# Recognition of an Arsenate Reductase by a Helical Minibinder

The surface covered on the target, an arsenate reductase from Actinomycetes, was mostly helical, with small nonpolar side chains lying among acidic and basic ones and proline-bearing loops nearby. Its partner was an 85-residue minibinder. Each mutant carried one substitution in the best design so far, called the template. All structures and effects on binding were computed, not measured.

Target sequence: MSDGQVAPDDSWAPDACTLPTAERPLRLAEFDQFFRDAVRGVDRLSARHLRLHLAGDARVEESARDLTARESSCCSFFAFAVSRSGPDALTLDVRVPAAHIHVLDGLADRAASAEGSR

Starting binder sequence: NNHKVKAGDFRSEEEFLRWARSLFNEKNLRRIVIMAMVIVNGYLTKEQALEVIEKRKKEAEKIKDPELRAYADVIFEYLEKRLRQ

Structure prediction before any mutation:
């Protein structure tokens, strides 16, 4: 009753982002829905580098590029790269500086959870 | 069963959400559908939810397709009614 705020499992959304507080749950829900729809594999290549294997056509690619562009705009420490590896296969690479490894950990956990709940 | 949908036609919140989610693949409605899911699931205070609704209404002014605009308006009306109860 006291807080009315997003649950603790949303804590990966860092305070350093310029996203208004009311928008944070919305962005998190966008990523969760995108991961549920598209993520087929999650590879942690290093502490600072996450690789997501996505299934989808041009529509999924457009969604990935739009969502990640908006995230970079408010959280400039993310470096996203979307690459098409086949007609129905994409790779999304996510890199962060060392100071933001915990943010990448959170994102990786959510992607893995979405894949596992499929 | 989208063509004549009105905000008062939903018998339950689950029915509203199922209908709204069916619009998720429309690029111009995706953020509005996400907003609906977040508000219905109680992740925002009433004041925050009303603020987000107003921002999404301004974005919806850019939707040129009148059918999609009508769907957006159904979502806004449903959510505002829900928040006032």
């Amino acid at each position: 009753m006291s807080d009315g705020q997003v649950a603790p499992d949303d804590s990966w959304a860092p305070d350093a982002c310029t996203l208004p507080t009311a928008e944070r749950p919305l962005r998190l829900a966008e990523f969760d829905q995108f991961f549920r729809d598209a993520v087929r594999g999650v590879d942690r290549l290093s502490a600072r580098h996450l690789r997501l294997h996505l299934a989808g056509d041009a529509r999924v690619e457009e969604s990935a590029r739009d969502l990640t562009a908006r995230e970079s705009s408010c959280c400039s420490f993310f470096a996203f790269a979307v690459s098409r590896s086949g007609p129905d296969a994409l790779t999304l690479d996510v890199r962060v500086p060392a100071a933001h490894i915990h943010v990448l950990d959170g994102l990786a956990d959510r992607a893995a959870s979405a894949e596992g709940s499929r | 069963n989208n063509h004549k949908v009105k905000a008062g036609d939903f018998r339950s919140e689950e029915e509203f959400l199922r209908w709204a989610r069916s619009l998720f693949n429309e690029k111009n409605l995706r953020r509005i559908v996400i907003m609906a899911m977040v508000i219905v699931n109680g992740y925002l205070t009433k004041e925050q939810a009303l603020e987000v609704i107003e921002k999404r209404k301004k974005e919806a002014e850019k939707i040129k397709d009148p059918e999609l605009r009508a769907y957006a308006d159904v979502i806004f009306e449903y959510l505002e009614k829900r928040l006032r109860q």

## 1. Phenylalanine in place of Met35

Met35, in the binder's second helix, grazed target Leu26. Predicted binding worsened with phenylalanine. The mutant could not be placed reliably on the target, so the cause was uncertain, although a rigid ring may have fitted less easily than a flexible chain.

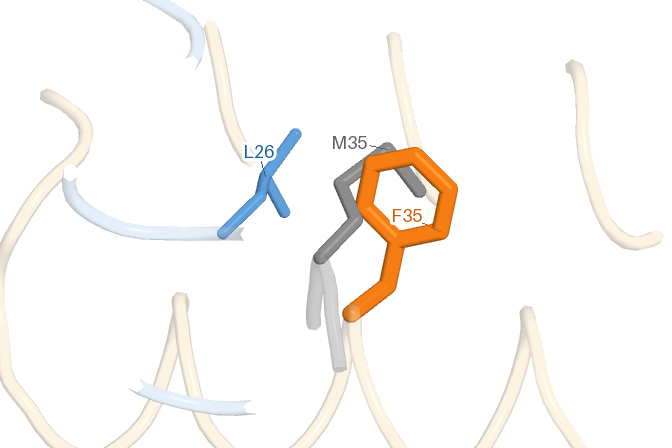
Phenylalanine (orange) in place of Met35 (gray), with target Leu26 (blue). Only one of the repeated predictions is pictured each time, with dashes for its possible hydrogen bonds; a bond that most other predictions lack is treated as absent in the text.

## 2. Valine in place of Arg56

Arg56, in the binder's third helix, formed a salt bridge with target Glu23. With valine present, the binder's modelled hold loosened. No dependable bound arrangement emerged, perhaps because a short, uncharged side chain could not pair with the glutamate.

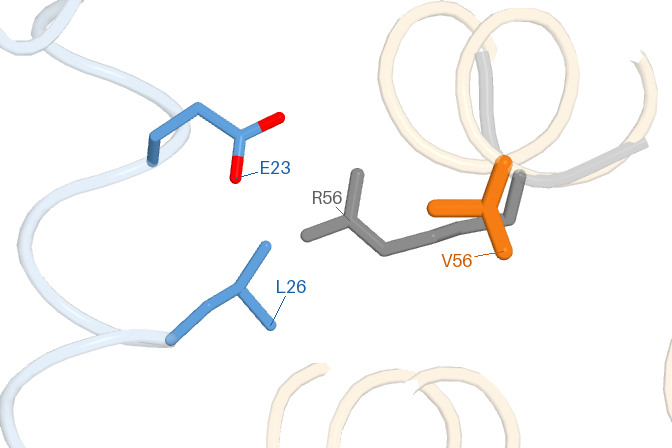
Valine in place of Arg56, overlaid on the template's pose, with target Glu23 and Leu26.

## 3. Phenylalanine in place of Lys27

Lys27, in the binder's second helix, made a salt bridge with target Glu62. The computed interface with phenylalanine was plausibly far more stable, and this mutant became the template. The ring lay against target Glu62 and Asp66. Acidic side chains have nonpolar carbons too, and covering them may have been worth more than the ion pair.

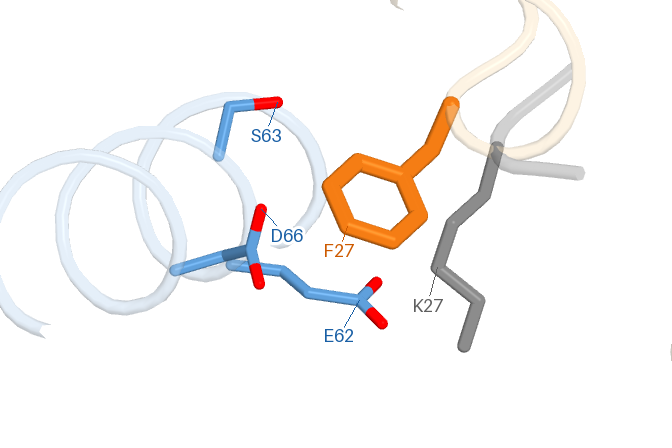
Phenylalanine in place of Lys27, with target Glu62, Ser63 and Asp66.

## 4. Leucine in place of Phe27

The binder's new Phe27 rested on target Glu62 and Asp66. The leucine mutant showed essentially unchanged predicted binding, and phenylalanine stayed. Leucine covered the same residues, suggesting that nonpolar bulk mattered more than aromaticity.

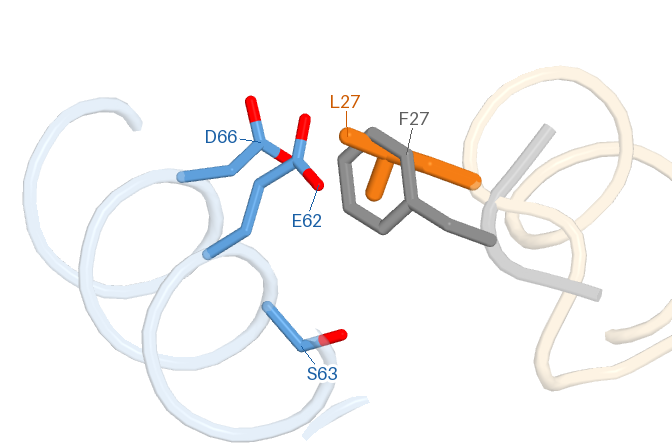
Leucine in place of Phe27, with target Glu62, Ser63 and Asp66.

## 5. Lysine in place of Arg30

Arg30, in the binder's second helix, was hydrogen-bonded to target Ser63. Modelled engagement of the target intensified with lysine, which was carried forward. Lysine kept the positive charge but only brushed Ser63, so the contacts did not explain the gain.

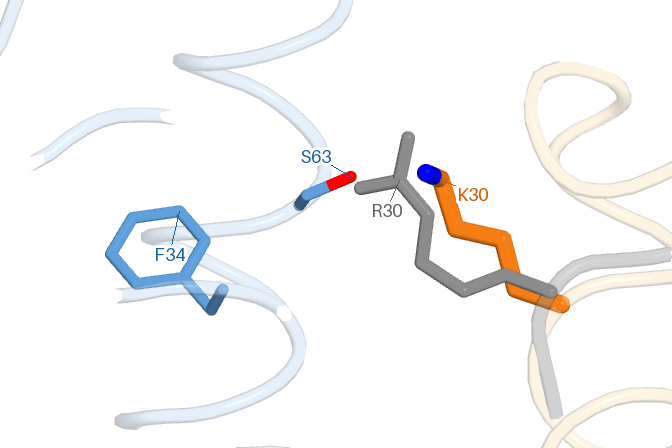
Lysine in place of Arg30, with target Phe34 and Ser63.

## 6. Valine in place of Arg56 on the updated template

Binder Arg56 still paired with target Glu23 when valine was evaluated again. The result was predicted to be a far looser binder than the template. Valine made no lasting target contact, and binder Val38 left target Pro25. A new backbone hydrogen bond between binder Asn25 and target Arg59 apparently could not offset the missing salt bridge.

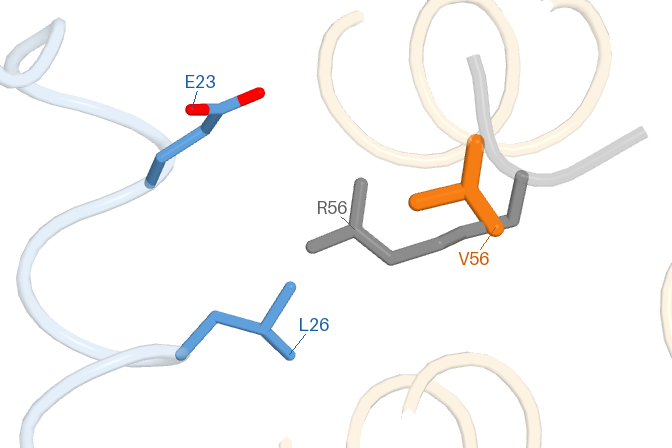
Valine in place of Arg56, with target Glu23 and Leu26.

## 7. Asparagine in place of Arg56

This substitution exchanged the binder's partner for target Glu23 for a neutral amide. Computed binding worsened sharply. Asparagine merely skimmed target Leu26, and although binder Lys55 settled against Glu23, binder Tyr43 lost target Ala7 and Pro8. Polarity without arginine's reach and charge seemed insufficient.

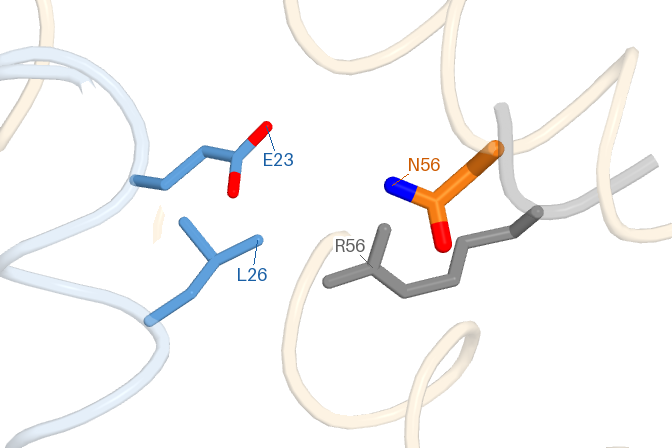
Asparagine in place of Arg56, with target Glu23 and Leu26.

## 8. Histidine in place of Arg31

In this template, Arg31 of the binder's second helix lay against target Arg70 despite their like charges. With histidine present, the predicted hold loosened. Histidine scarcely reached target Glu30 and Arg70, while binder Phe27 lost target Glu62 and Asp66, and binder Tyr43 lost target Ala7. Any relief from repulsion was probably outweighed by poorer packing.

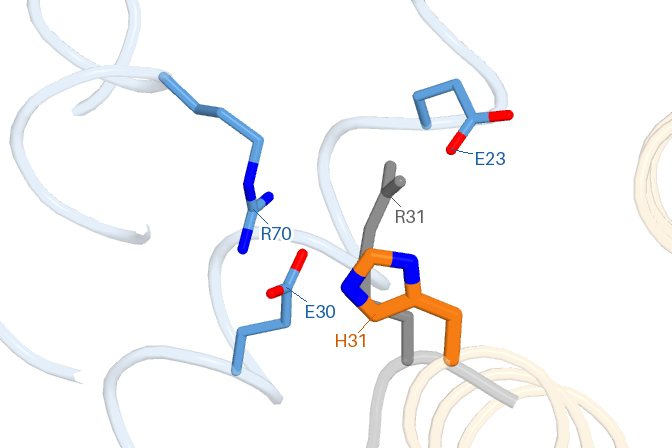
Histidine in place of Arg31, with target Glu23, Glu30 and Arg70.

## 9. Leucine in place of Arg56

Leucine put a nonpolar side chain longer than valine where the binder bridged to target Glu23. The modelled interface was plausibly far less stable. No trustworthy placement was obtained, but the result fitted a need for the charge pair.

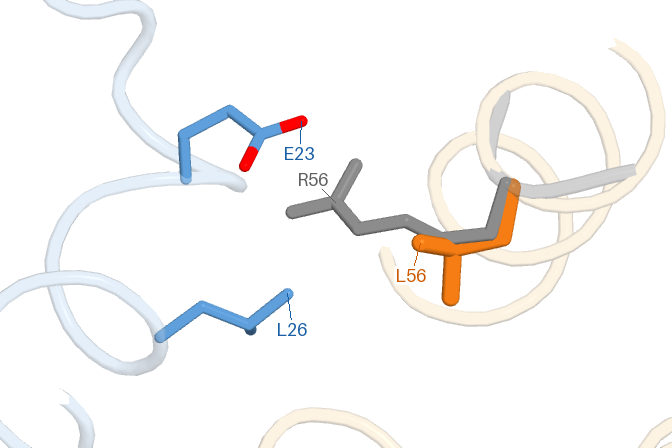
Leucine in place of Arg56, overlaid on the template's pose, with target Glu23 and Leu26.

## 10. Proline in place of Arg31

Binder Arg31 leaned on target Arg70. The proline mutant showed greatly reduced predicted binding. Proline kept no consistent target contact, binder Phe27 parted from target Glu62 and Asp66, and binder Met35 from target Leu26. Binder Arg21 also approached the like-charged target Arg36. Lacking a backbone amide hydrogen, proline may have distorted the helix.

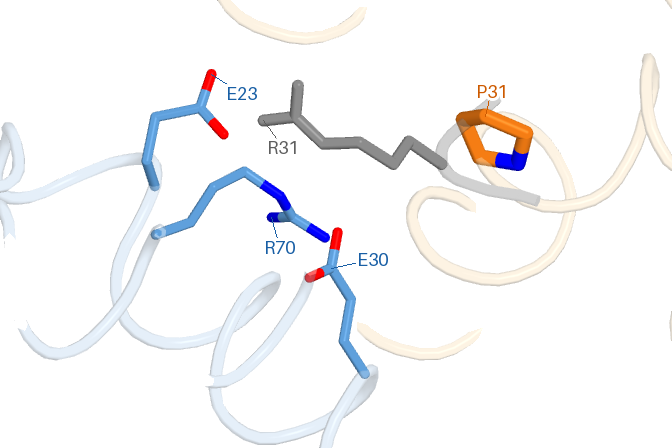
Proline in place of Arg31, with target Glu23, Glu30 and Arg70.

## 11. Isoleucine in place of Met37

Met37, in the binder's second helix, made glancing contact with target Gln33. Computed engagement waned markedly with isoleucine, which found no stable partner on the target. Binder Phe24 gained target Asp37, but binder Met35 lost target Leu26, and binder Tyr43 lost target Ala7 and Pro8. Branching near the backbone may have altered how the helix sat.

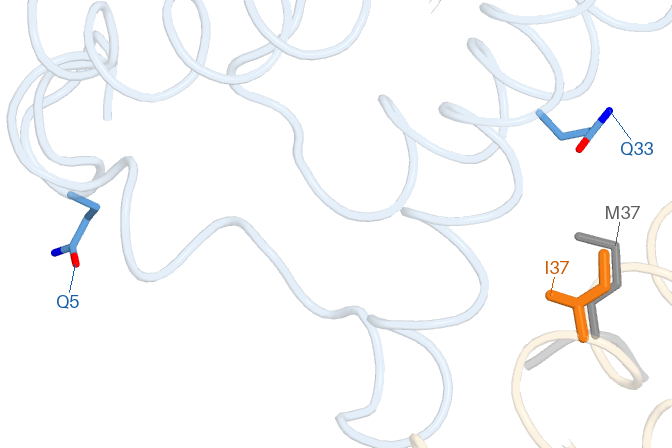
Isoleucine in place of Met37, with target Gln5 and Gln33.

## 12. Arginine in place of Ile34

Ile34, in the binder's second helix, nestled among target Leu26, Ala29, Glu30 and Gln33. The arginine mutant was predicted to be a much looser binder than the template. Its position on the target was unresolved; a long, charged side chain probably did not suit this snug, partly nonpolar site.

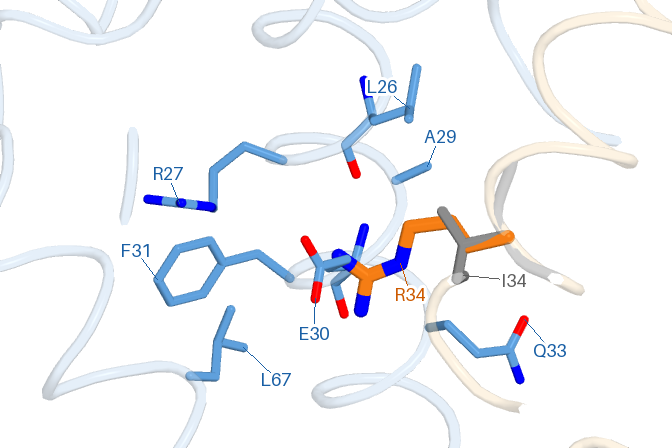
Arginine in place of Ile34, overlaid on the template's pose, with target residues including Leu26, Ala29, Glu30 and Gln33.

## 13. Leucine in place of Phe24

Phe24, in the binder's first helix, pressed against target Gln33. Predicted binding improved with leucine, and the mutant became the template. Leucine touched Gln33 only lightly, and binder Ile34 lost target Leu26, so the contacts gave no evident reason for the improvement.

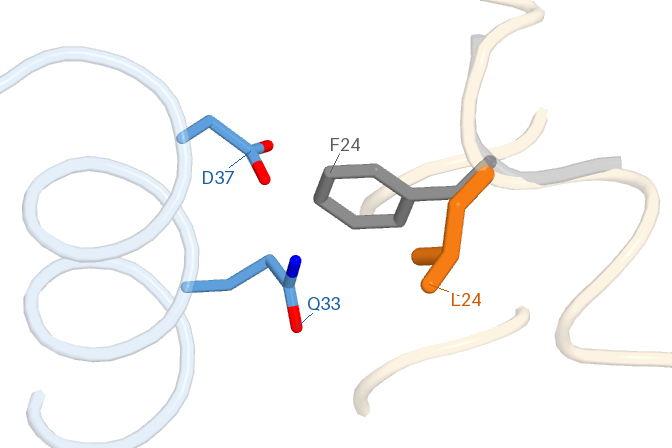
Leucine in place of Phe24, with target Gln33 and Asp37.

## 14. Lysine in place of Tyr43

Tyr43, in a binder loop, covered target Val6, Ala7 and Pro8. With lysine present, the modelled hold stayed about the same, and tyrosine was retained. Lysine only grazed target Pro25, suggesting that the ring's contacts with the target loop were dispensable.

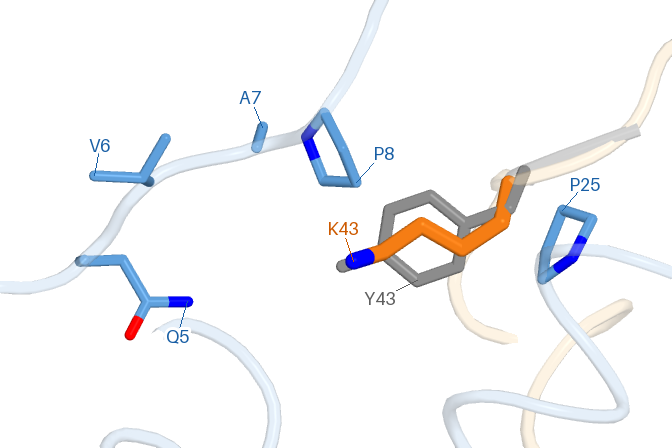
Lysine in place of Tyr43, with target Gln5, Val6, Ala7, Pro8 and Pro25.

## 15. Lysine in place of Arg31

In the current template, binder Arg31 formed a salt bridge with target Glu30 while resting on target Arg70. The computed interface with lysine was plausibly less stable. Lysine kept neither interaction yet remained near Arg70's charge; binder Phe27 also lost target Glu62, and binder Ile34 lost target Gln33. Arginine's broad guanidinium group apparently offered something that charge alone did not.

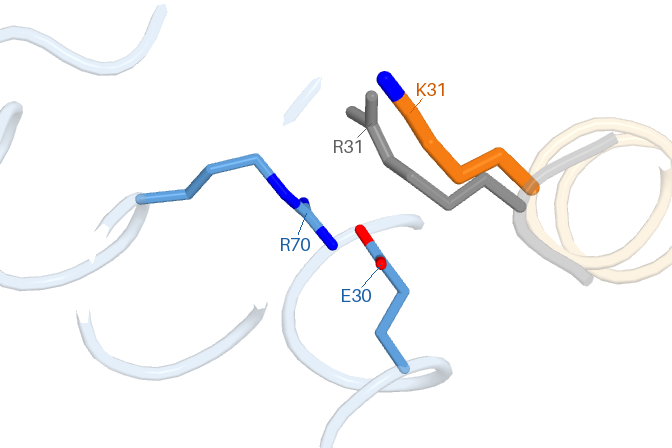
Lysine in place of Arg31, with target Glu30 and Arg70.

## 16. Asparagine in place of Phe27

Binder Phe27 lay across target Glu62 and Asp66. The asparagine mutant showed reduced predicted binding. Asparagine hydrogen-bonded to Glu62 and met target Arg59, while binder Val38 lost target Pro25. As with the original lysine, a polar interaction here seemed to be worth less than nonpolar coverage.

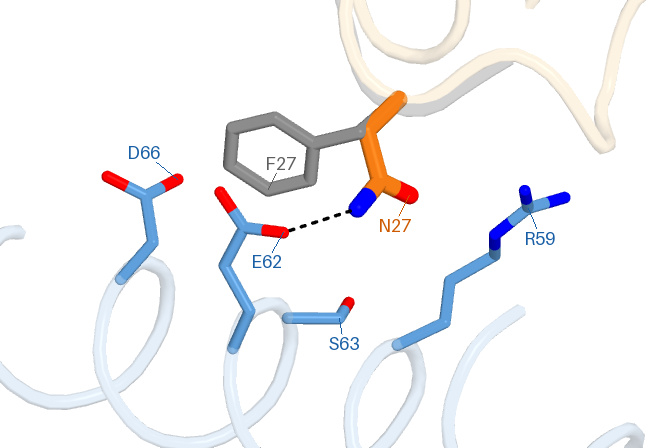
Asparagine in place of Phe27, with target Arg59, Glu62, Ser63 and Asp66.

## 17. Methionine in place of Gln48

Gln48, in the binder's third helix, sat against target Ala22. Modelled engagement persisted roughly unchanged with methionine, and the template was kept. Methionine preserved the contact, which probably depended little on the amide. A new salt bridge from binder Lys30 to target Asp37 brought no clear net benefit.

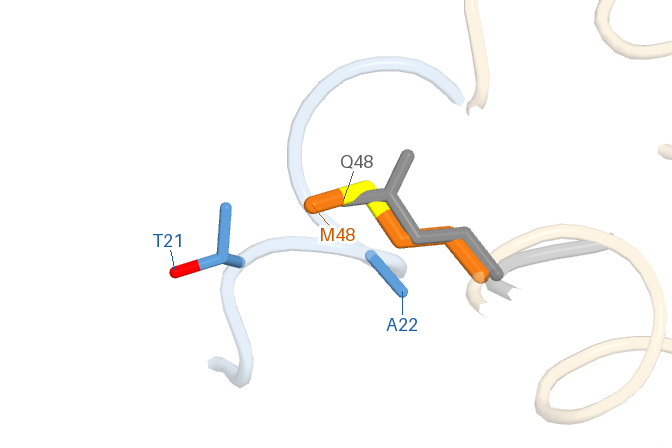
Methionine in place of Gln48, with target Thr21 and Ala22.

## The resulting design and the target's preferences

The best design was mutant 13, which combined leucine in place of Phe24, phenylalanine in place of Lys27 and lysine in place of Arg30. Its predicted binding was far better than that of the starting binder, and its interface was modelled with confidence.

Final binder sequence: NNHKVKAGDFRSEEEFLRWARSLLNEFNLKRIVIMAMVIVNGYLTKEQALEVIEKRKKEAEKIKDPELRAYADVIFEYLEKRLRQ

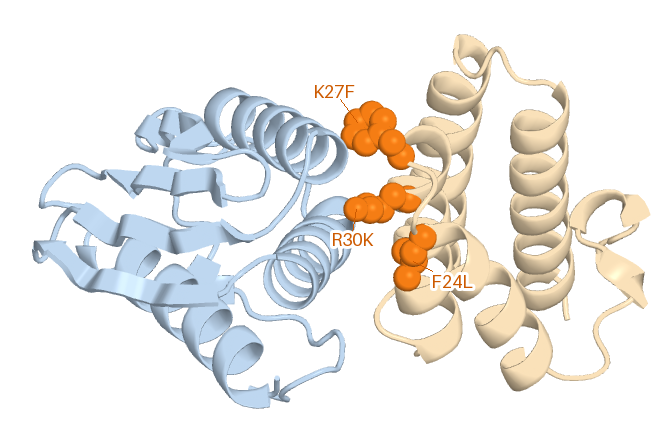
The final complex, with the target pale blue, the binder pale orange and side chains that differ from the start as orange spheres.

The binder's second helix carried much of the interface. Its Ile34 met target Ala29, Glu30 and Gln33, while binder Met35, Val38, Leu44 and Val52 together covered the nonpolar patch of target Ala22, Pro25 and Leu26. Around this center, the predictions favored phenylalanine or leucine at binder position 27, against target Glu62 and Asp66, and arginines at binder positions 31 and 56, paired with target Glu30 and Glu23 respectively. For less clear reasons, they also preferred leucine at position 24 and lysine at position 30, the latter hydrogen-bonded to target Ser63 in the final model.

Binder positions 43 and 48 tolerated the substitutions tried. The predictions favored keeping Ile34, Met35, Met37 and both paired arginines, and avoiding lysine or asparagine at 27, a long charged side chain at 34, phenylalanine at 35, isoleucine at 37 and proline, histidine or even lysine at 31.